The target is threonylcarbamoyl-AMP synthase from Gammaproteobacteria.

Target sequence: MGWISGFRLRLAANALRNGRIVAYPTEAVYGLGCDPFNEDAVRKLLALKRRSQIKGLILIAADVEAVESLVDLARVPLGAEVRAGWPGPTTWLIPPRPGIPDWLRGAHDSLAVRVTAHPVAAALCRVFGGAIVSTSANLSGHRPARTPVRLWRQFPRRAIHFLPGRLGGAVRPTAIFDAMSGRRIR

Starting minibinder: MSEEEKKEQAKEEFSKLALENEELIEKVLEAHKGTDDFEENPIYKEVHAKFPEELKGLFVNFMRDGSLRQ

All structures and binding effects here are computed, and would need experiments to confirm them.

## Mutant 1: E30R and F62I

Together, E30R in helix 1 and F62I in helix 3 are predicted to weaken binding. One reverses a charge and the other removes an aromatic ring. Neither this mutant nor the starting design docks convincingly, so contacts offer no explanation, and the start remains the baseline.

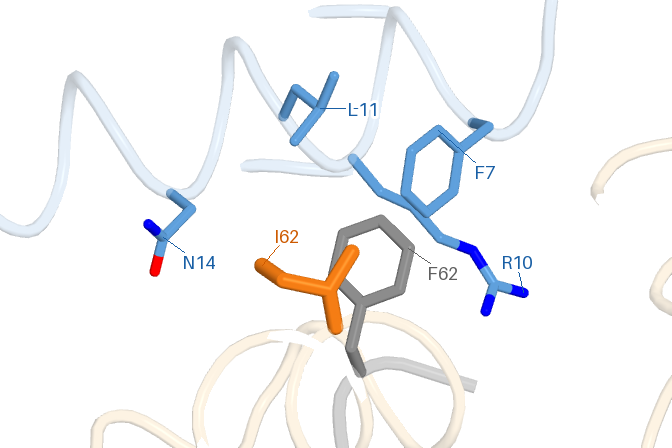
F62I beside target Phe7, Arg10, Leu11 and Asn14, with the old side chain gray, the new one orange and target residues blue. In every panel, a dashed line is a polar contact in that particular model; the discussion ignores those that don't recur across predictions.

## Mutant 2: I25K

I25K underperforms the baseline in silico. It replaces a hydrophobic side chain on helix 1 with a charged one, but without a reliable pose for either design, the cause stays open.

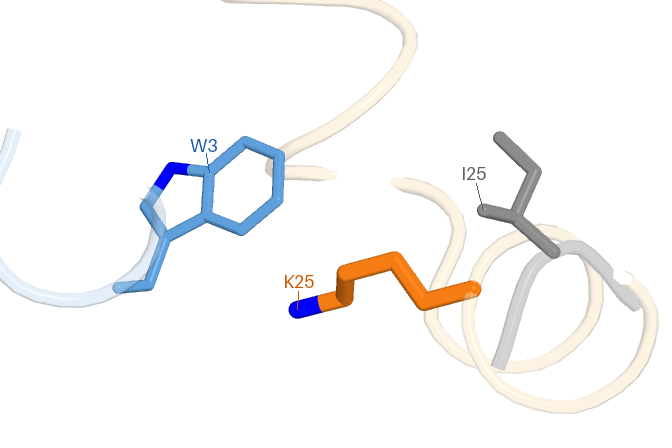
I25K near target Trp3, with the old binder superposed on the new pose.

## Mutant 3: K11L

K11L is predicted to bind far better and becomes the baseline. The complex now has a defined pose, with Leu11 on binder helix 1 resting against target Asn18 and Arg20. A lysine here would put a positive charge beside that arginine, so relief of repulsion is a plausible reason.

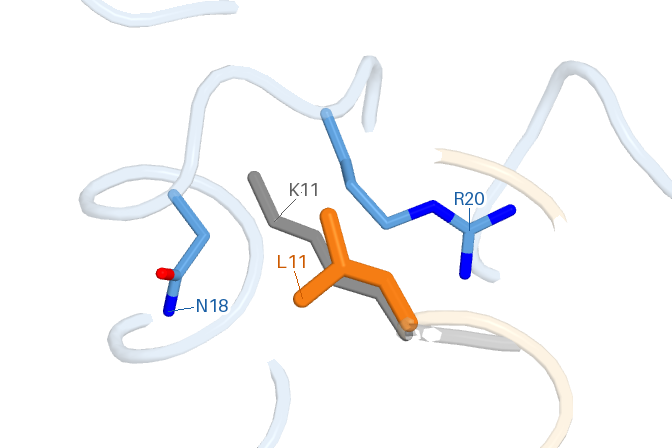
K11L with target Asn18 and Arg20, the old binder overlaid on the new pose.

## Mutant 4: A18V

A18V is expected to hurt badly. Ala18 on binder helix 1 touches target Leu11; valine keeps that contact and also reaches target Phe7, while binder Glu8 picks up target Arg158. The added contacts bring no net benefit, perhaps because a β-branched side chain crowds this spot and suits a helix less well.

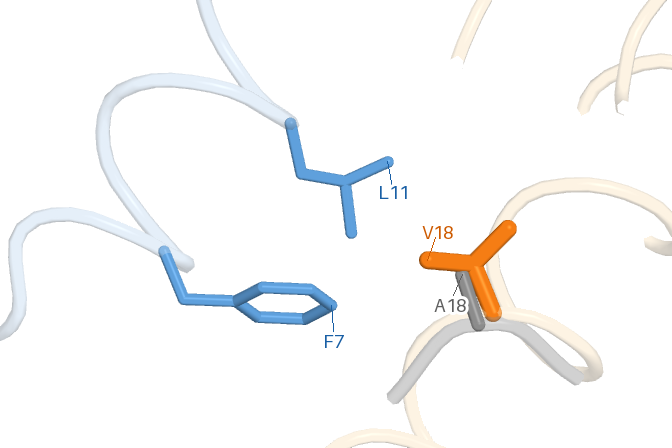
A18V against target Phe7 and Leu11.

## Mutant 5: L19V

By the model, L19V is much less likely to bind. Leu19 on binder helix 1 lies against target Arg8 and Leu11, and with valine the pose becomes uncertain. The shorter side chain probably cannot cover the same nonpolar surface.

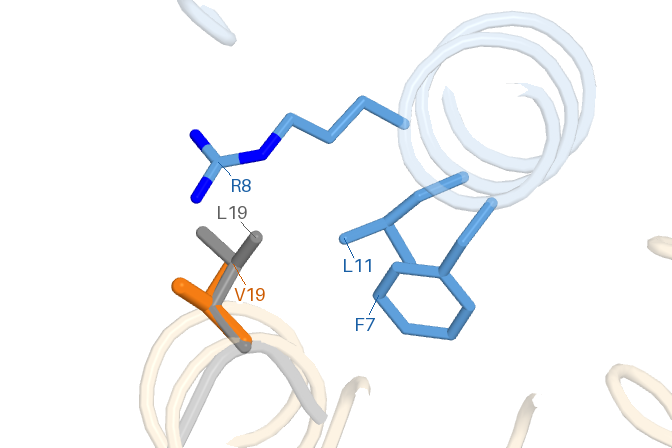
L19V superposed on the baseline pose, with target Phe7, Arg8 and Leu11.

## Mutant 6: E26W

E26W is predicted to weaken binding sharply. Glu26 on binder helix 1 leans on target Phe7, and although tryptophan could in principle stack with that ring, the mutant has no dependable pose. The indole may simply be too bulky.

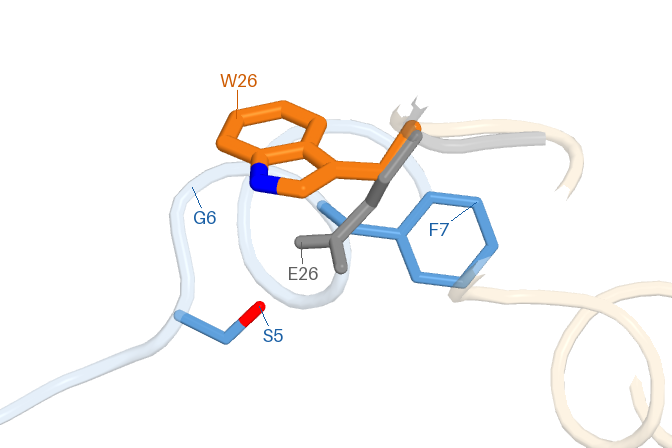
E26W placed on the baseline pose, near target Ser5, Gly6 and Phe7.

## Mutant 7: M1K

M1K underperforms by a wide margin in silico. Neither methionine nor lysine makes a lasting target contact from the binder's N-terminal loop, so the contacts do not explain the drop.

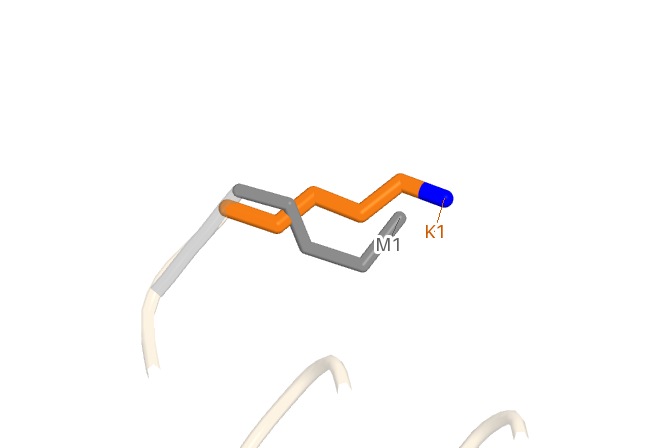
M1K with the old binder overlaid on the new pose and no target residue near enough to draw.

## Mutant 8: L11Y and F62Y

The mutant carrying L11Y and F62Y is predicted to bind far worse. In the baseline, binder Leu11 meets target Asn18 and Arg20, while binder Phe62 nestles among target Phe7, Arg10, Leu11 and Asn14, with a backbone hydrogen bond to Arg10. With both tyrosines, the docking becomes unreliable. Either could add unwelcome bulk or polarity, and their effects cannot be separated here.

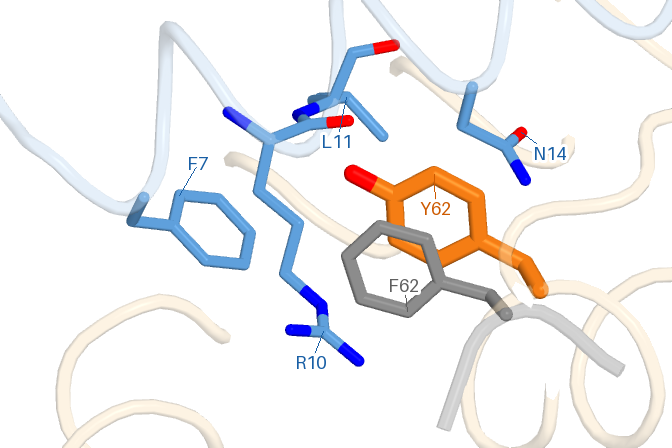
F62Y superposed on the baseline pose, among target Phe7, Arg10, Leu11 and Asn14.

## Mutant 9: M1R

M1R makes the design much less likely to bind, by the model. Binder Met1 has no persistent partner, yet the mutant loses its defined pose. Since lysine also fares poorly here, positive charge may be disfavored near this arginine-rich target, though no contact demonstrates it.

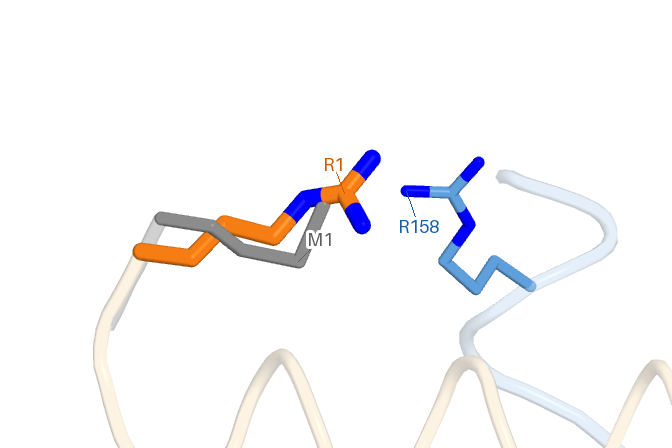
M1R placed on the baseline pose, with target Arg158.

## Mutant 10: L29I and F62S

Combining L29I with F62S is expected to hurt severely. Binder Leu29 and Phe62 both touch target Arg10, from helices 1 and 3, and the mutant cannot be placed reliably. Serine would leave the ring's site largely empty, but the isoleucine may contribute too.

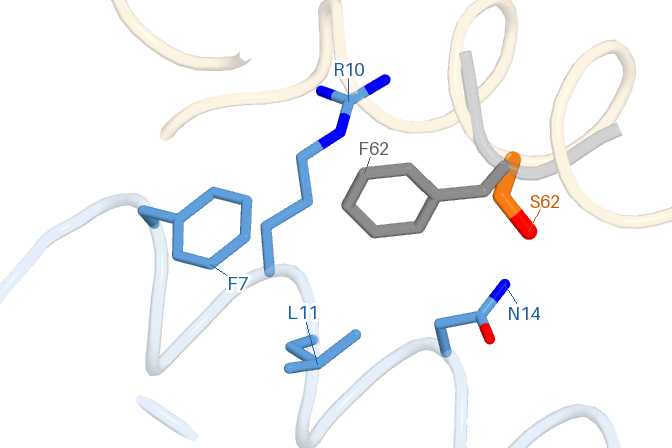
F62S overlaid on the baseline pose, with target Phe7, Arg10, Leu11 and Asn14.

## Mutant 11: L68Y

L68Y outperforms the baseline in silico and is carried forward with K11L. Both leucine and tyrosine at this helix 3 position lie against target Arg10. An aromatic ring may suit the guanidinium group better, although the unchanged partner leaves that a guess.

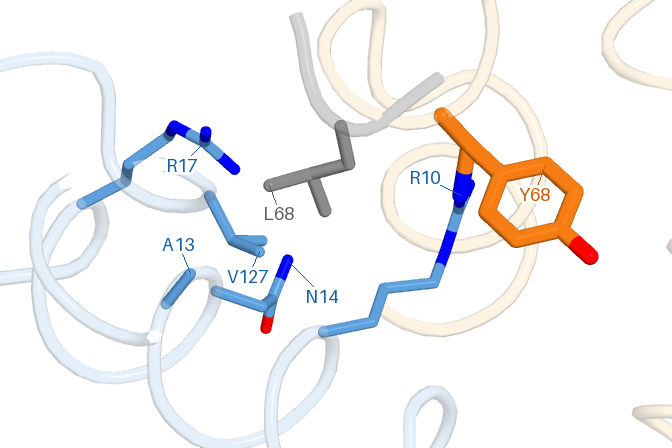
L68Y with target Arg10, Ala13, Asn14, Arg17 and Val127.

## Mutant 12: F62I

On its own, F62I is predicted to weaken binding greatly. Isoleucine keeps the ring's target neighbors and the backbone hydrogen bond, and binder Phe14, Ala18 and Glu22 even gain contacts with target Leu11, Phe7 and Arg8, respectively. No lost partner explains the result; presumably a flat ring fits this site better than a branched chain.

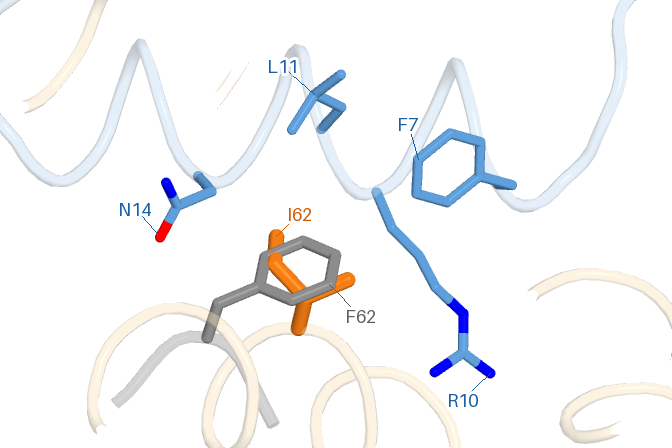
F62I among target Phe7, Arg10, Leu11 and Asn14.

## Mutant 13: E12S and G66T

E12S and G66T together are predicted to strengthen binding, and both join the baseline. On binder helix 1, Glu12 rests on target Arg158, whereas serine only grazes target Arg20. On helix 3, threonine reaches target Arg10 where glycine has no stable contact.

Binder Glu5 and Glu26 gain salt bridges to target Arg158 and Arg10, respectively. In exchange, binder Glu22 loses its bridge to target Arg8, and target Arg10 loses its contact with binder Leu29 and its backbone hydrogen bond with binder Phe62. Neither mutation can be credited alone.

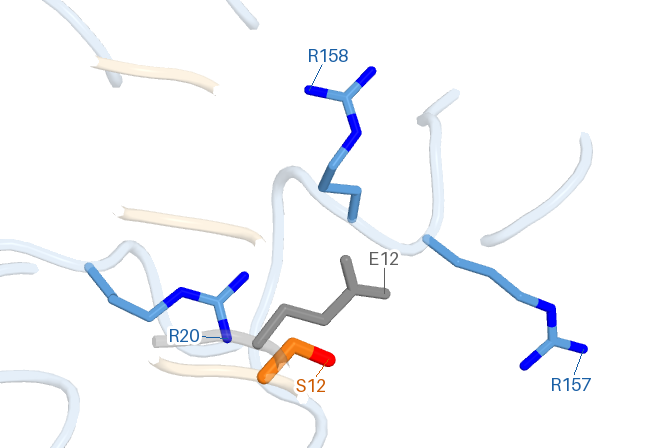
E12S near target Arg20, Arg157 and Arg158.

## Mutant 14: F14S

F14S is predicted to bind worse. Phe14 on binder helix 1 only brushes target Leu11 and Asn14, and serine holds on to neither. Binder Glu8 gains contact with target Lys44, but binder Ala18 loses target Leu11, suggesting that the ring supports the neighboring packing.

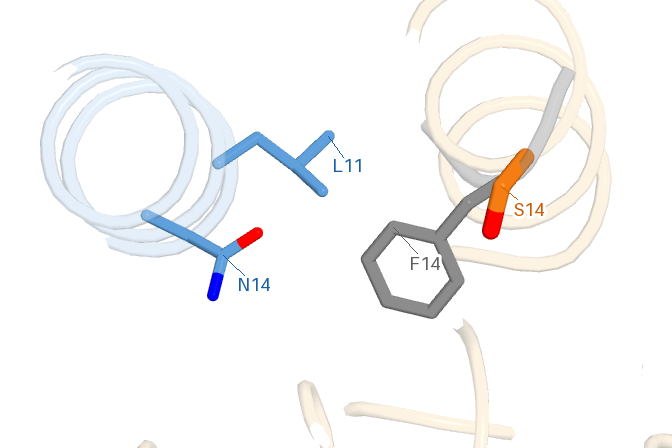
F14S beside target Leu11 and Asn14.

## Mutant 15: L11Q

L11Q leaves predicted binding about the same, so the baseline keeps leucine. Glutamine retains target Arg20 but not Asn18. Elsewhere, binder Glu8 forms a salt bridge to target Arg158, binder Phe14 settles on target Leu11, and binder Ser15 hydrogen-bonds to target His161. These may compensate, but the tie also suggests that K11L owes more to removing lysine than to adding hydrophobicity.

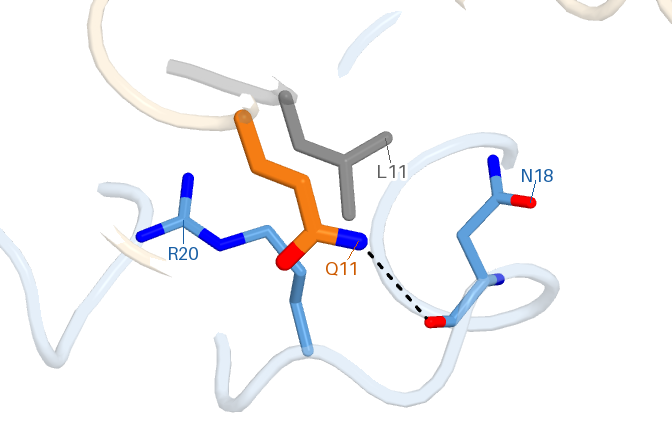
L11Q with target Asn18 and Arg20.

## Mutant 16: A18T

A18T underperforms in silico. Threonine touches target Phe7 and Leu11, as alanine now does. Binder Ser15 and Glu22 gain polar links to target His161 and Arg8, but binder Leu19 comes off target Phe7, binder Glu5 stops packing against target Arg158, and binder Glu26 loses its bridge to target Arg10. As with valine, a larger, β-branched residue seems to disturb how the helix sits.

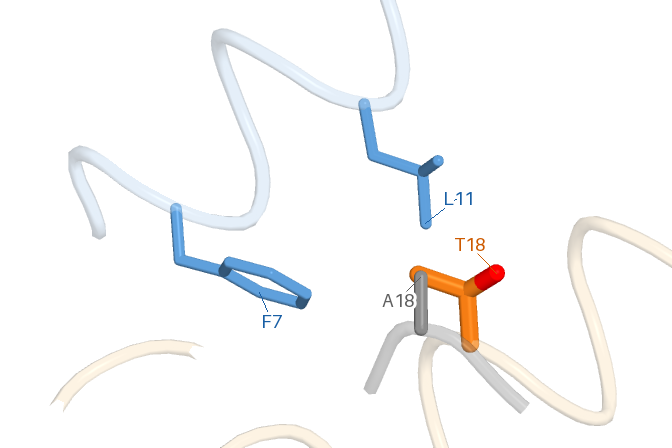
A18T against target Phe7 and Leu11.

## Mutant 17: F62Y

F62Y alone is expected to hurt. Tyrosine keeps target Leu11 and Asn14 but gives up Phe7 and Arg10, and binder Glu5 loses its packing against target Arg158. The ring probably shifts to accommodate the hydroxyl.

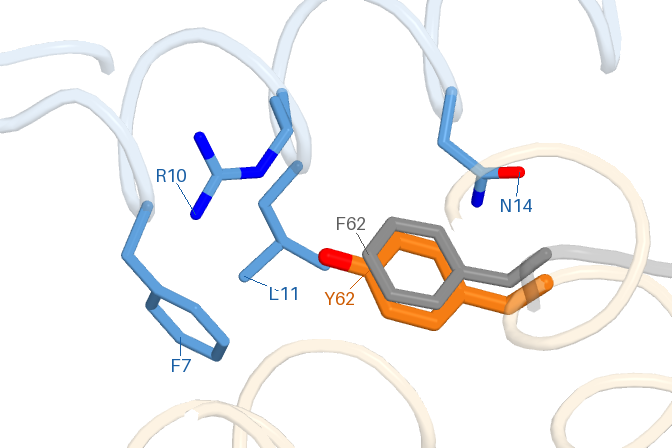
F62Y with target Phe7, Arg10, Leu11 and Asn14.

## What the target wants

The best design carries K11L, E12S, G66T and L68Y. It has a confidently modelled interface and is predicted to bind far better than the start.

Final sequence: MSEEEKKEQALSEFSKLALENEELIEKVLEAHKGTDDFEENPIYKEVHAKFPEELKGLFVNFMRDTSYRQ

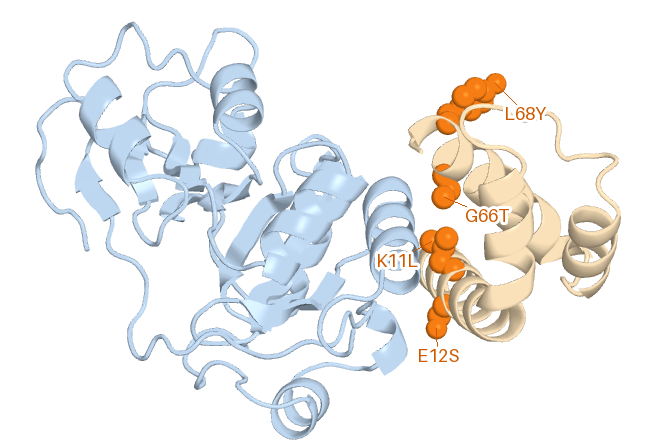
The final complex, with the target pale blue, the binder pale orange and side chains that differ from the start as orange spheres.

The predictions favor close nonpolar packing on the target helix bearing Phe7 and Leu11. On the binder, that means phenylalanine at 62, a small alanine at 18 and leucine at 19, with Glu22, Ile25 and Glu26 also against target Phe7, and binder Phe14 apparently in support.

Around this patch the target is basic, and the models mostly favor acidic or neutral partners. Binder Glu4 and Glu8 pair with target Lys44, binder Glu5 with target Arg158, and binder Glu26 with target Arg10, which binder Thr66 also touches. Binder position 11, beside target Arg20, does well with uncharged leucine or glutamine. Tyrosine is preferred to leucine at binder position 68, though it is not among the final model's steady contacts.

The predictions disfavor positive charge at binder positions 1, 11 and 25, β-branching at 18 or 19, tryptophan at 26, serine at 14, and even conservative replacements for Phe62.